Designing a minibinder against NusA

The target is the probable transcription termination protein NusA from Candidatus Altarchaeota, or possibly one domain of it.

Target sequence: MNKIRFDADEIKLISMFESTTGAKVNDFLMDSNLLCFLVKQGDMGLAIGKNGSKVEKLRRSLGRNILVLEHSDDPEKFIENMFHPVEVHGLEVGDTPDGLMATVQISIEDRSRAIGREGSRIRMVKALAKRHHNIGNINLRAV

Starting binder: MSREKELEELEEELEREFEENAEEIEELEENIENDGESFEVDQDVFDALIKNFKDRPDNYEFVIKAAKLIYILQKKDPEKAERLLNKIQQ

Structure prediction before any mutation:
């Protein structure tokens, strides 16, 4: 049984994000490389700001890389959003004996960006997909 | 009884407990801020809270407060904590 620990730093990060951007956070994940904020559907523009200005302001202020992703109630749209701004060329979400599986096709040139440093991005995307849409696995294919 | 109605009842119960335990929650928040304290929650409980309350306008703040409440009640009133956990993970 895994435990999640919350301390002052994590709580302050979420508070700072919401106060700076005006966007509401639906979920938050972090590791040593990346802070990931899943924002409420419709709040992506608030979170990013004009020309990405709010995200850049937060990155400088926090000294950390920031990933902002938009929630969706539609599983396919959700997965497409998880890879933004990487273009998804094909997407299939299907039932398997182990639950839902998403197969995501991206260009070979975008593969490292979709995976992220030390796998941080793909790991967070998988956790979010499982939590919010019960998608148990994501199969990333380069085309 | 629909799961939607069950969640509304759980939400109301959590809000009552927030009020009843407001002083302890505030003390925990101060200890985190000032004394380097932390709190923890089982990941499957946290996942369930996120899923159950994703449509609230203040959903993440609500979930964090509920996690704080559970942490407090597990020490103060374990039987009540267990009843809340069962409803959350239903």
């Amino acid at each position: 049984m895994n435990k999640i620990r919350f301390d002052a730093d994590e709580i302050k990060l979420i508070s700072m994000f919401e106060s700076t951007t005006g966007a509401k956070v639906n979920d938050f994940l972090m590791d040593s490389n990346l802070l990931c904020f899943l924002v409420k559907q419709g709040d992506m523009g608030l979170a990013i700001g004009k020309n990405g200005s709010k995200v850049e302001k937060l990155r400088r202020s926090l000294g950390r890389n920031i990933l902002v992703l938009e929630h969706s109630d539609d599983p396919e749209k959700f997965i497409e959003n998880m890879f933004h701004p990487v273009e998804v060329h094909g997407l299939e979400v299907g039932d398997t004996p182990d639950g839902l599986m998403a197969t995501v096709q991206i260009s070979i040139e975008d593969r490292s960006r979709a995976i992220g440093r030390e796998g941080s991005r793909i790991r967070m995307v998988k956790a979010l997909a499982k939590r919010h849409h019960n998608i148990g696995n994501i199969n990333l294919r380069a085309v | 009884m629909s799961r939607e109605k069950e969640l509304e009842e759980l939400e109301e119960e959590l809000e009552r407990e927030f009020e009843e335990n407001a002083e302890e929650i505030e003390e925990l928040e101060e200890n985190i801020e000032n004394d380097g304290e932390s709190f923890e929650v089982d990941q499957d409980v946290f996942d369930a809270l996120i899923k159950n309350f994703k449509d609230r306008p203040d959903n993440y703040e609500f979930v964090i407060k509920a996690a704080k409440l559970i942490y407090i009640l597990q020490k103060k009133d374990p039987e009540k904590a267990e009843r809340l956990l069962n409803k959350i993970q239903q």

All structures and binding effects described here come from calculation, not experiment.

1. What does Ile32→Met do in the binder's first helix? Prediction: binding is improved, and this mutant becomes the parent. Ile32 lies against the target's Asp7, Ala8 and Ile11, while Met32 touches only Asp7 and Ala8. A flexible, unbranched side chain may fit this spot more easily, but the contacts alone do not explain the gain.

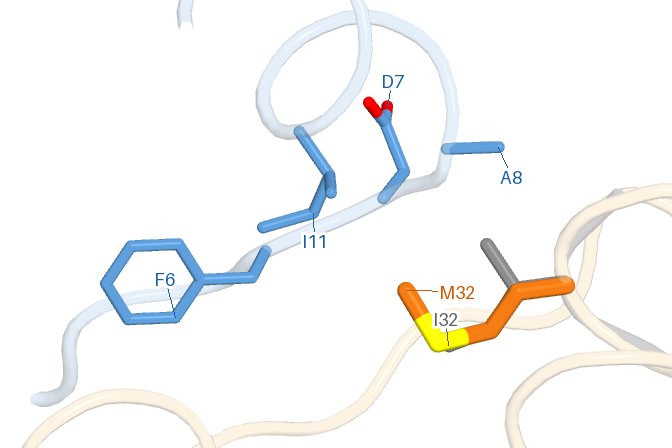
Ile32→Met beside the target's Phe6, Asp7, Ala8 and Ile11, with the old side chain gray, the new one orange and target residues blue. In every panel, a dashed line is a polar contact in that particular model; the text follows the consensus of the predictions, so the two can differ.

2. How does Asp55→Leu + Asn59→Gln fare, in a loop and the third helix? Prediction: it scores below the parent and is dropped. Neither Asp nor Leu at 55 makes a lasting target contact here, and Gln59 keeps the hydrogen bond to the target's Asn26. An exposed leucine or the longer glutamine could carry a cost, but the two cannot be separated.

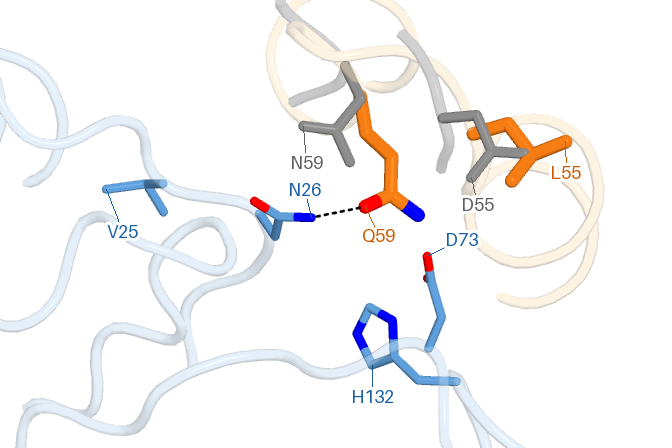
Asp55→Leu + Asn59→Gln with the target's Val25, Asn26, Asp73 and His132.

3. What follows from Lys51→Arg in the second helix? Prediction: a gain, and Arg51 is carried forward. Lys51 only grazes the target's Arg131, whereas Arg51 rests against it. Both are positive, so the benefit probably comes from shape: arginine's broad, flat end can lie against another arginine despite the shared charge.

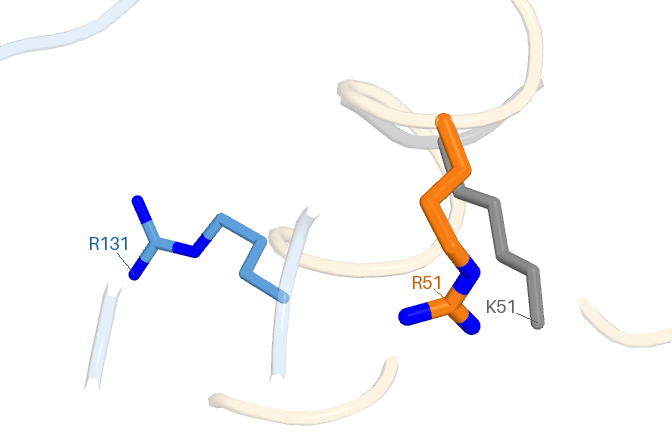
Lys51→Arg with the target's Arg131.

4. What about Asp42→Asn + Tyr60→Ser, in the binder's strand and third helix? Prediction: binding is greatly reduced, and the parent stays. In the parent, Asp42 forms a salt bridge with the target's Lys3, and Tyr60 leans on its Ile14 and Asp27. The mutant cannot be placed reliably on the target. Losing the large ring is a plausible cause, though the charge at 42 disappears at the same time.

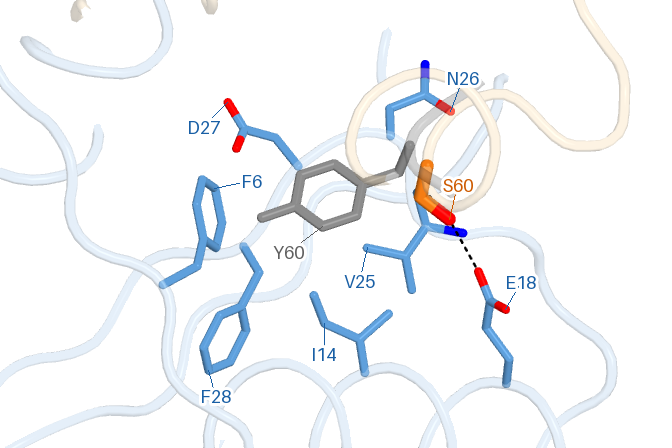
Tyr60→Ser with the target's Phe6, Ile14, Glu18, Val25, Asn26, Asp27 and Phe28.

5. How does Phe39→Pro + Glu40→Tyr + Tyr60→His perform, in the same strand and helix? Prediction: it is severely damaging and is discarded. The binder adopts a different pose. Phe39's side-chain contact and backbone hydrogen bond with the target's Phe6 are gone. Position 40 leaves the target's Lys3 and its salt bridge with Arg5 to hydrogen-bond with Ser15 and Ser19. His60 meets the target's Phe6, Ile11, Ile14 and Val25 backbone. Proline has no backbone NH and may break the strand pairing, although no mutation is tested alone.

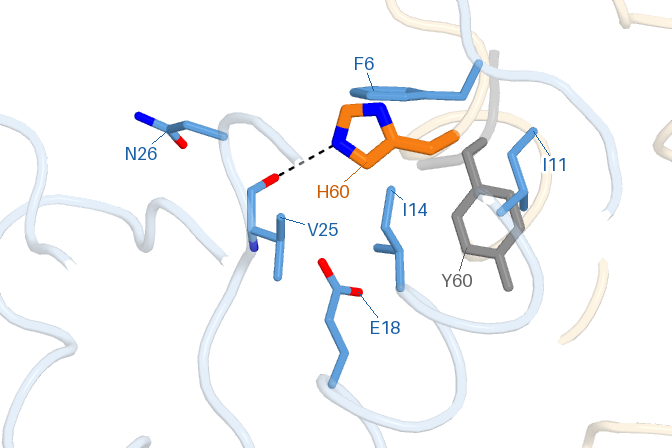
Tyr60→His with the target's Phe6, Ile11, Ile14, Glu18, Val25 and Asn26, the parent overlaid on the mutant's pose.

6. What is the effect of Ile50→Val in the second helix? Prediction: a loss, so Ile50 remains. Valine still touches the target's Arg131, but elsewhere the binder's Gln43 loses contact with the target's Ile4. Being one carbon smaller, valine may fill the space beside Arg131 less well.

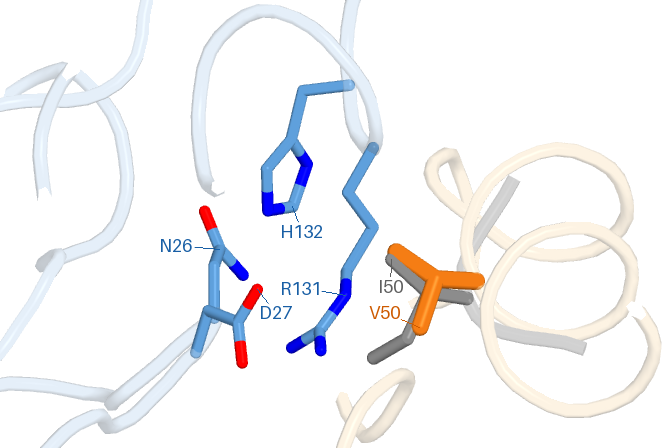
Ile50→Val with the target's Asn26, Asp27, Arg131 and His132.

7. What happens with Ile64→Asn in the third helix? Prediction: binding is about unchanged, and the parent is kept. Position 64 shifts from the target's Phe6 to its Ile11. The binder's Pro57 backbone and Asn59 gain hydrogen bonds to the target's Lys24, and Asn59 now bonds to the backbone of the target's Asn26 instead of its side chain. These adjustments may offset the loss of a hydrophobic group.

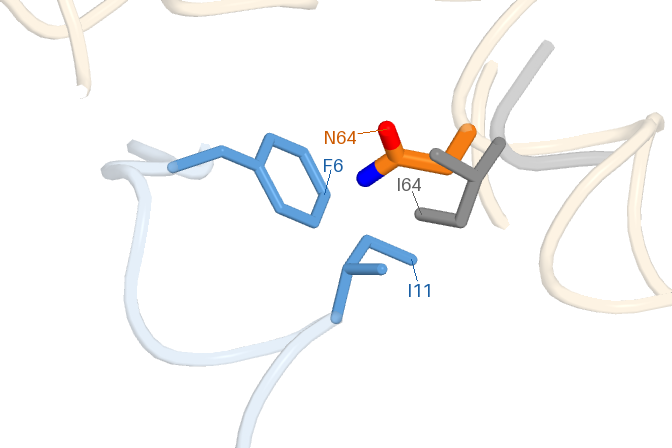
Ile64→Asn with the target's Phe6 and Ile11.

8. How does Asn59→Gly compare, early in the third helix? Prediction: it scores below the parent and is set aside. Without a side chain, position 59 loses its hydrogen bond to the target's Asn26. The salt bridge from the binder's Lys54 to the target's Asp73 also goes, though the binder's Pro57 gains a backbone hydrogen bond to the target's Lys24. Glycine may both remove a useful polar contact and loosen the helix.

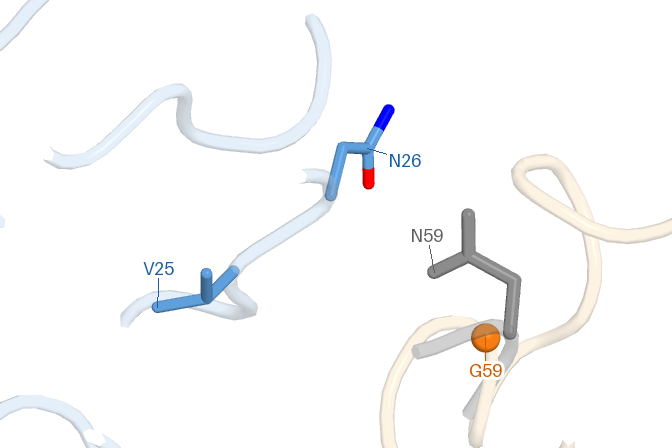
Asn59→Gly with the target's Val25 and Asn26.

9. What does Asp42→Pro + Ile64→Leu do in the strand and third helix? Prediction: the pair is tolerated, with no clear gain, and is not adopted. Pro42 gives up the salt bridge to the target's Lys3 and lies against its Met1. The binder's Glu40 picks up a bridge to Lys3, which may compensate. Leu64 touches the target's Phe6, as isoleucine does.

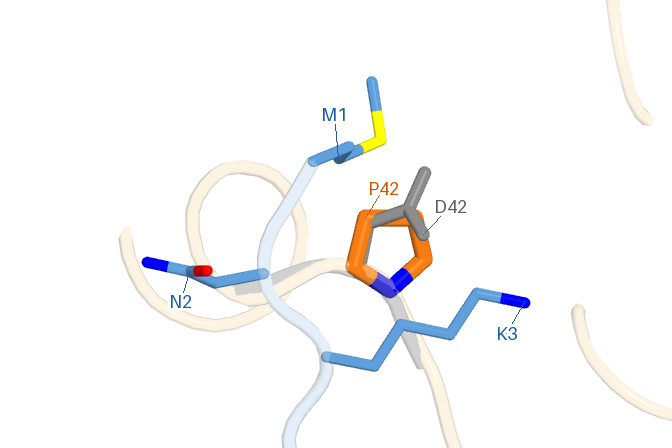
Asp42→Pro with the target's Met1, Asn2 and Lys3.

10. Where does Ser38→Thr + Ile50→Val rank, changing the loop before the strand and the second helix? Prediction: binding is reduced, and the parent stands. Thr38 keeps contact with the target's Arg5 and Asp7 and adds Phe6, but lacks serine's hydrogen bond to Arg5. Val50 still meets the target's Arg131. Since Ile50→Val is a predicted loss alone, threonine need not be responsible.

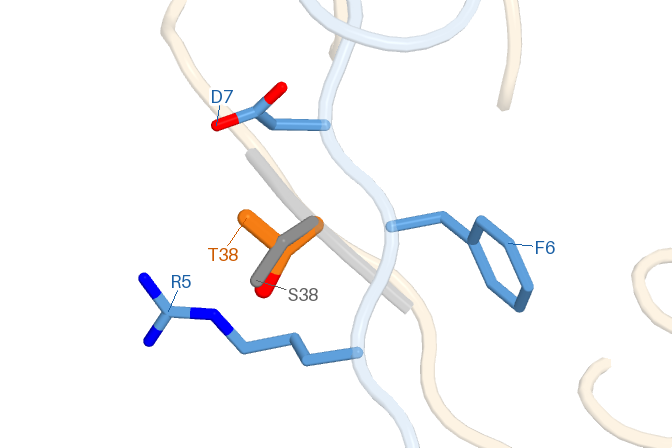
Ser38→Thr with the target's Arg5, Phe6 and Asp7.

11. What comes of Ser38→Thr + Asp55→Asn + Asn59→Ser, in two loops and the third helix? Prediction: the set is advantageous, and all three mutations enter the parent. This time Thr38 keeps the hydrogen bond to the target's Arg5 while adding contact with Phe6. Asp55, modelled here close to the target's like-charged Asp73, becomes a neutral asparagine that only brushes it. Ser59 preserves the hydrogen bond to the target's Asn26. Closer packing and less repulsion could both contribute, but neither is isolated.

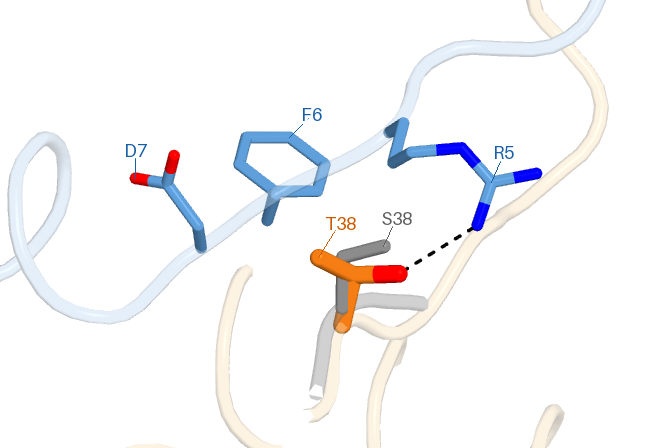
Ser38→Thr in the triple mutant, with the target's Arg5, Phe6 and Asp7.

12. How does the binder respond to Glu40→Arg in its strand? Prediction: the mutation is damaging and is not kept. Both side chains lie along the target's Lys3 and Arg5, but glutamate's salt bridge with Arg5 gives way to neighbouring positive charges. With the packing partners unchanged, charge is the likely cause.

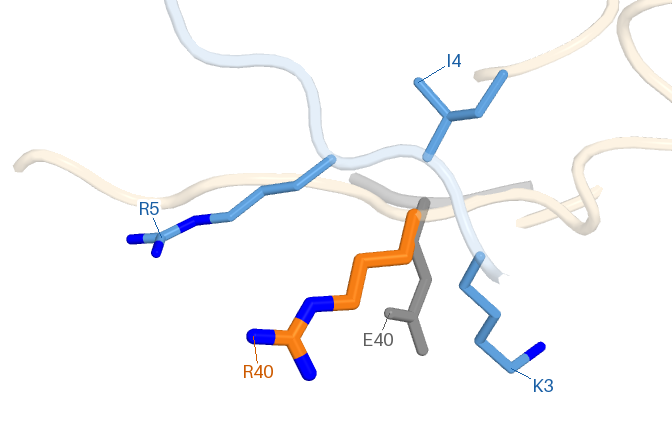
Glu40→Arg with the target's Lys3, Ile4 and Arg5.

13. What does Ile50→Lys bring to the second helix? Prediction: a large loss, so the parent is retained. Lys50 leaves the target's Arg131 and only skims its Asn26. The binder's Phe46 and Asp47 lose Arg131 too, including Asp47's salt bridge. New contacts form from the binder's Ser59 to the target's Lys24, and from Tyr60 and Ile64 to the target's Ile11, but apparently cannot compensate. A positive charge in this hydrophobic position seems to disrupt the whole cluster around Arg131.

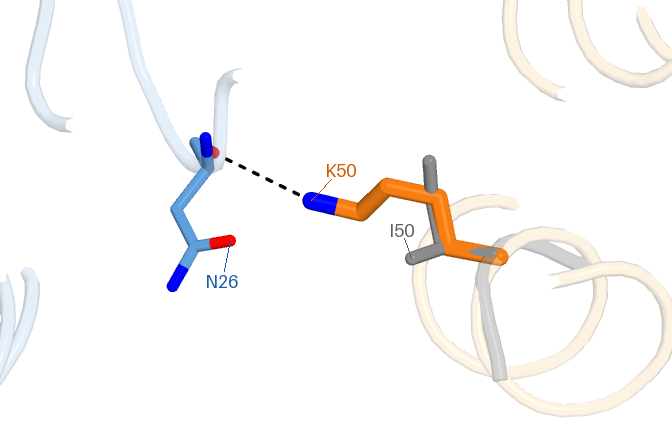
Ile50→Lys with the target's Asn26, the parent overlaid on the mutant's pose.

14. How does Met32→Leu + Asp42→Leu + Ile50→Tyr fare, across the first helix, strand and second helix? Prediction: it scores far below the parent and is dropped. No dependable binding arrangement emerges. In the parent, Met32 contacts the target's Asp7 and Ala8, Asp42 its Met1 and Lys3, and Ile50 its Arg131. Given the sensitivity of position 50, a bulky tyrosine is a suspect, but the other mutations may contribute.

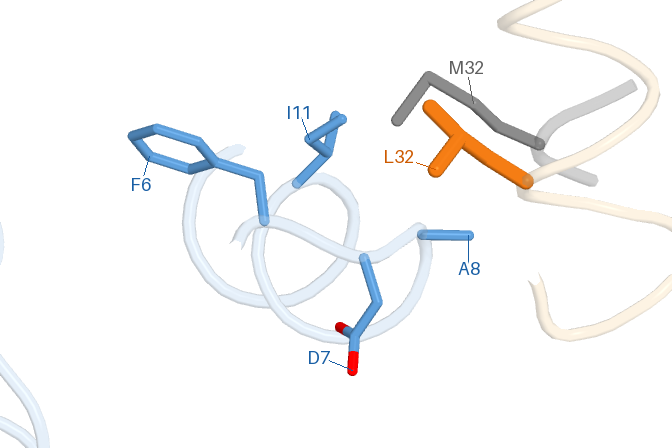
Met32→Leu with the target's Phe6, Asp7, Ala8 and Ile11.

15. What is the result of Arg51→Lys + Phe62→Lys, in the second and third helices? Prediction: binding is reduced, and neither is carried forward. Lys51 trades arginine's packing against the target's Arg131 for glancing contact with Arg131 and Asn134, consistent with mutant 3. Position 62 has no persistent target contact either way, though losing phenylalanine might affect the binder's own fold. The pair loses despite a new salt bridge from the binder's Asp58 to the target's Lys24.

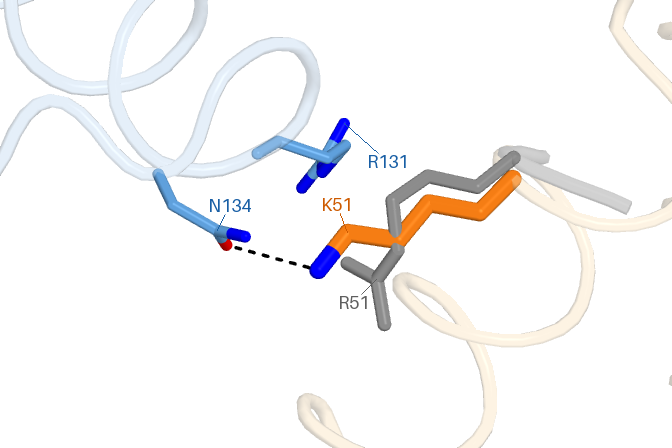
Arg51→Lys with the target's Arg131 and Asn134.

16. What does Asp42→Pro + Lys54→His do, in the strand and the loop after the second helix? Prediction: it scores above the parent and replaces it. Pro42 keeps contact with the target's Met1 but loses the bridge to Lys3. His54 exchanges lysine's salt bridge with the target's Asp73 for a hydrogen bond, rests against its His71 and makes a backbone hydrogen bond with its Asn26. The binder's Arg51 also reaches the target's His132, while Asp58 bridges to the target's Lys24 but nears its like-charged Glu18. Pro42 brought no clear gain in mutant 9, which points toward histidine without isolating it.

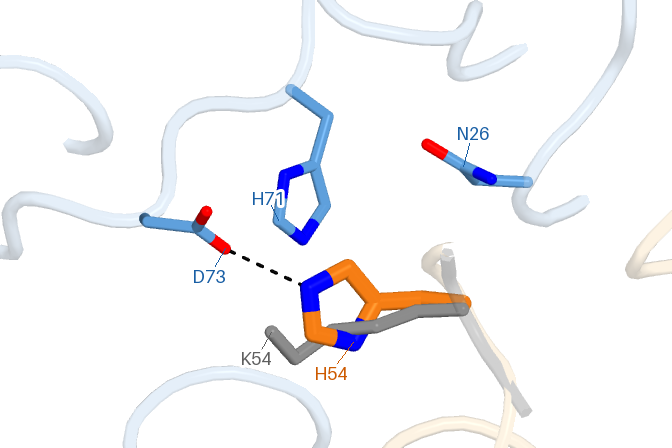
Lys54→His with the target's Asn26, His71 and Asp73.

Mutant 16 is the best design overall. It carries Ile32→Met + Ser38→Thr + Asp42→Pro + Lys51→Arg + Lys54→His + Asp55→Asn + Asn59→Ser. Its predicted binding is greatly improved over the start, and its interface is modelled with confidence.

Final binder: MSREKELEELEEELEREFEENAEEIEELEENMENDGETFEVPQDVFDALIRNFHNRPDSYEFVIKAAKLIYILQKKDPEKAERLLNKIQQ

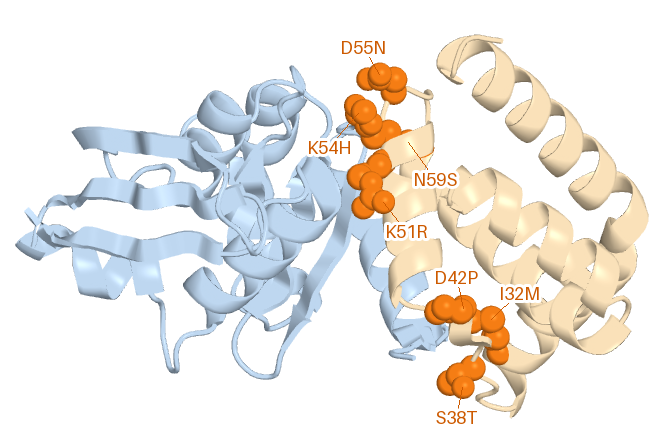
The final complex, with the target pale blue, the binder pale orange and side chains that differ from the start as orange spheres.

What does this target want from a binder? The predictions favor a strand that pairs with the target's first residues, through backbone hydrogen bonds from the binder's Phe39, Val41 and Gln43 to the target's Phe6, Ile4 and Asn2. They favor an acidic side chain at binder position 40, facing the target's Lys3 and Arg5. Nearby, the best design has methionine at 32 and a small hydroxyl side chain at 38, and it needs no charge at 42.

Around the target's Arg131, the predictions favor a cluster of the binder's Phe46, Asp47, Ile50 and Arg51, combining hydrophobic packing with a salt bridge. Near the target's Asn26 and Asp73, the best design uses histidine at 54, a neutral residue at 55 and a small hydrogen-bonding side chain at 59. The binder's Tyr60 covers the target's Ile14, Val25 and Asp27, while position 64 is more forgiving.

The predictions argue against arginine at binder position 40, valine or lysine at 50, lysine at 51 and glycine at 59. Proline at 39, tyrosine at 50 and replacements for Tyr60 also look risky, although they appear only alongside other mutations.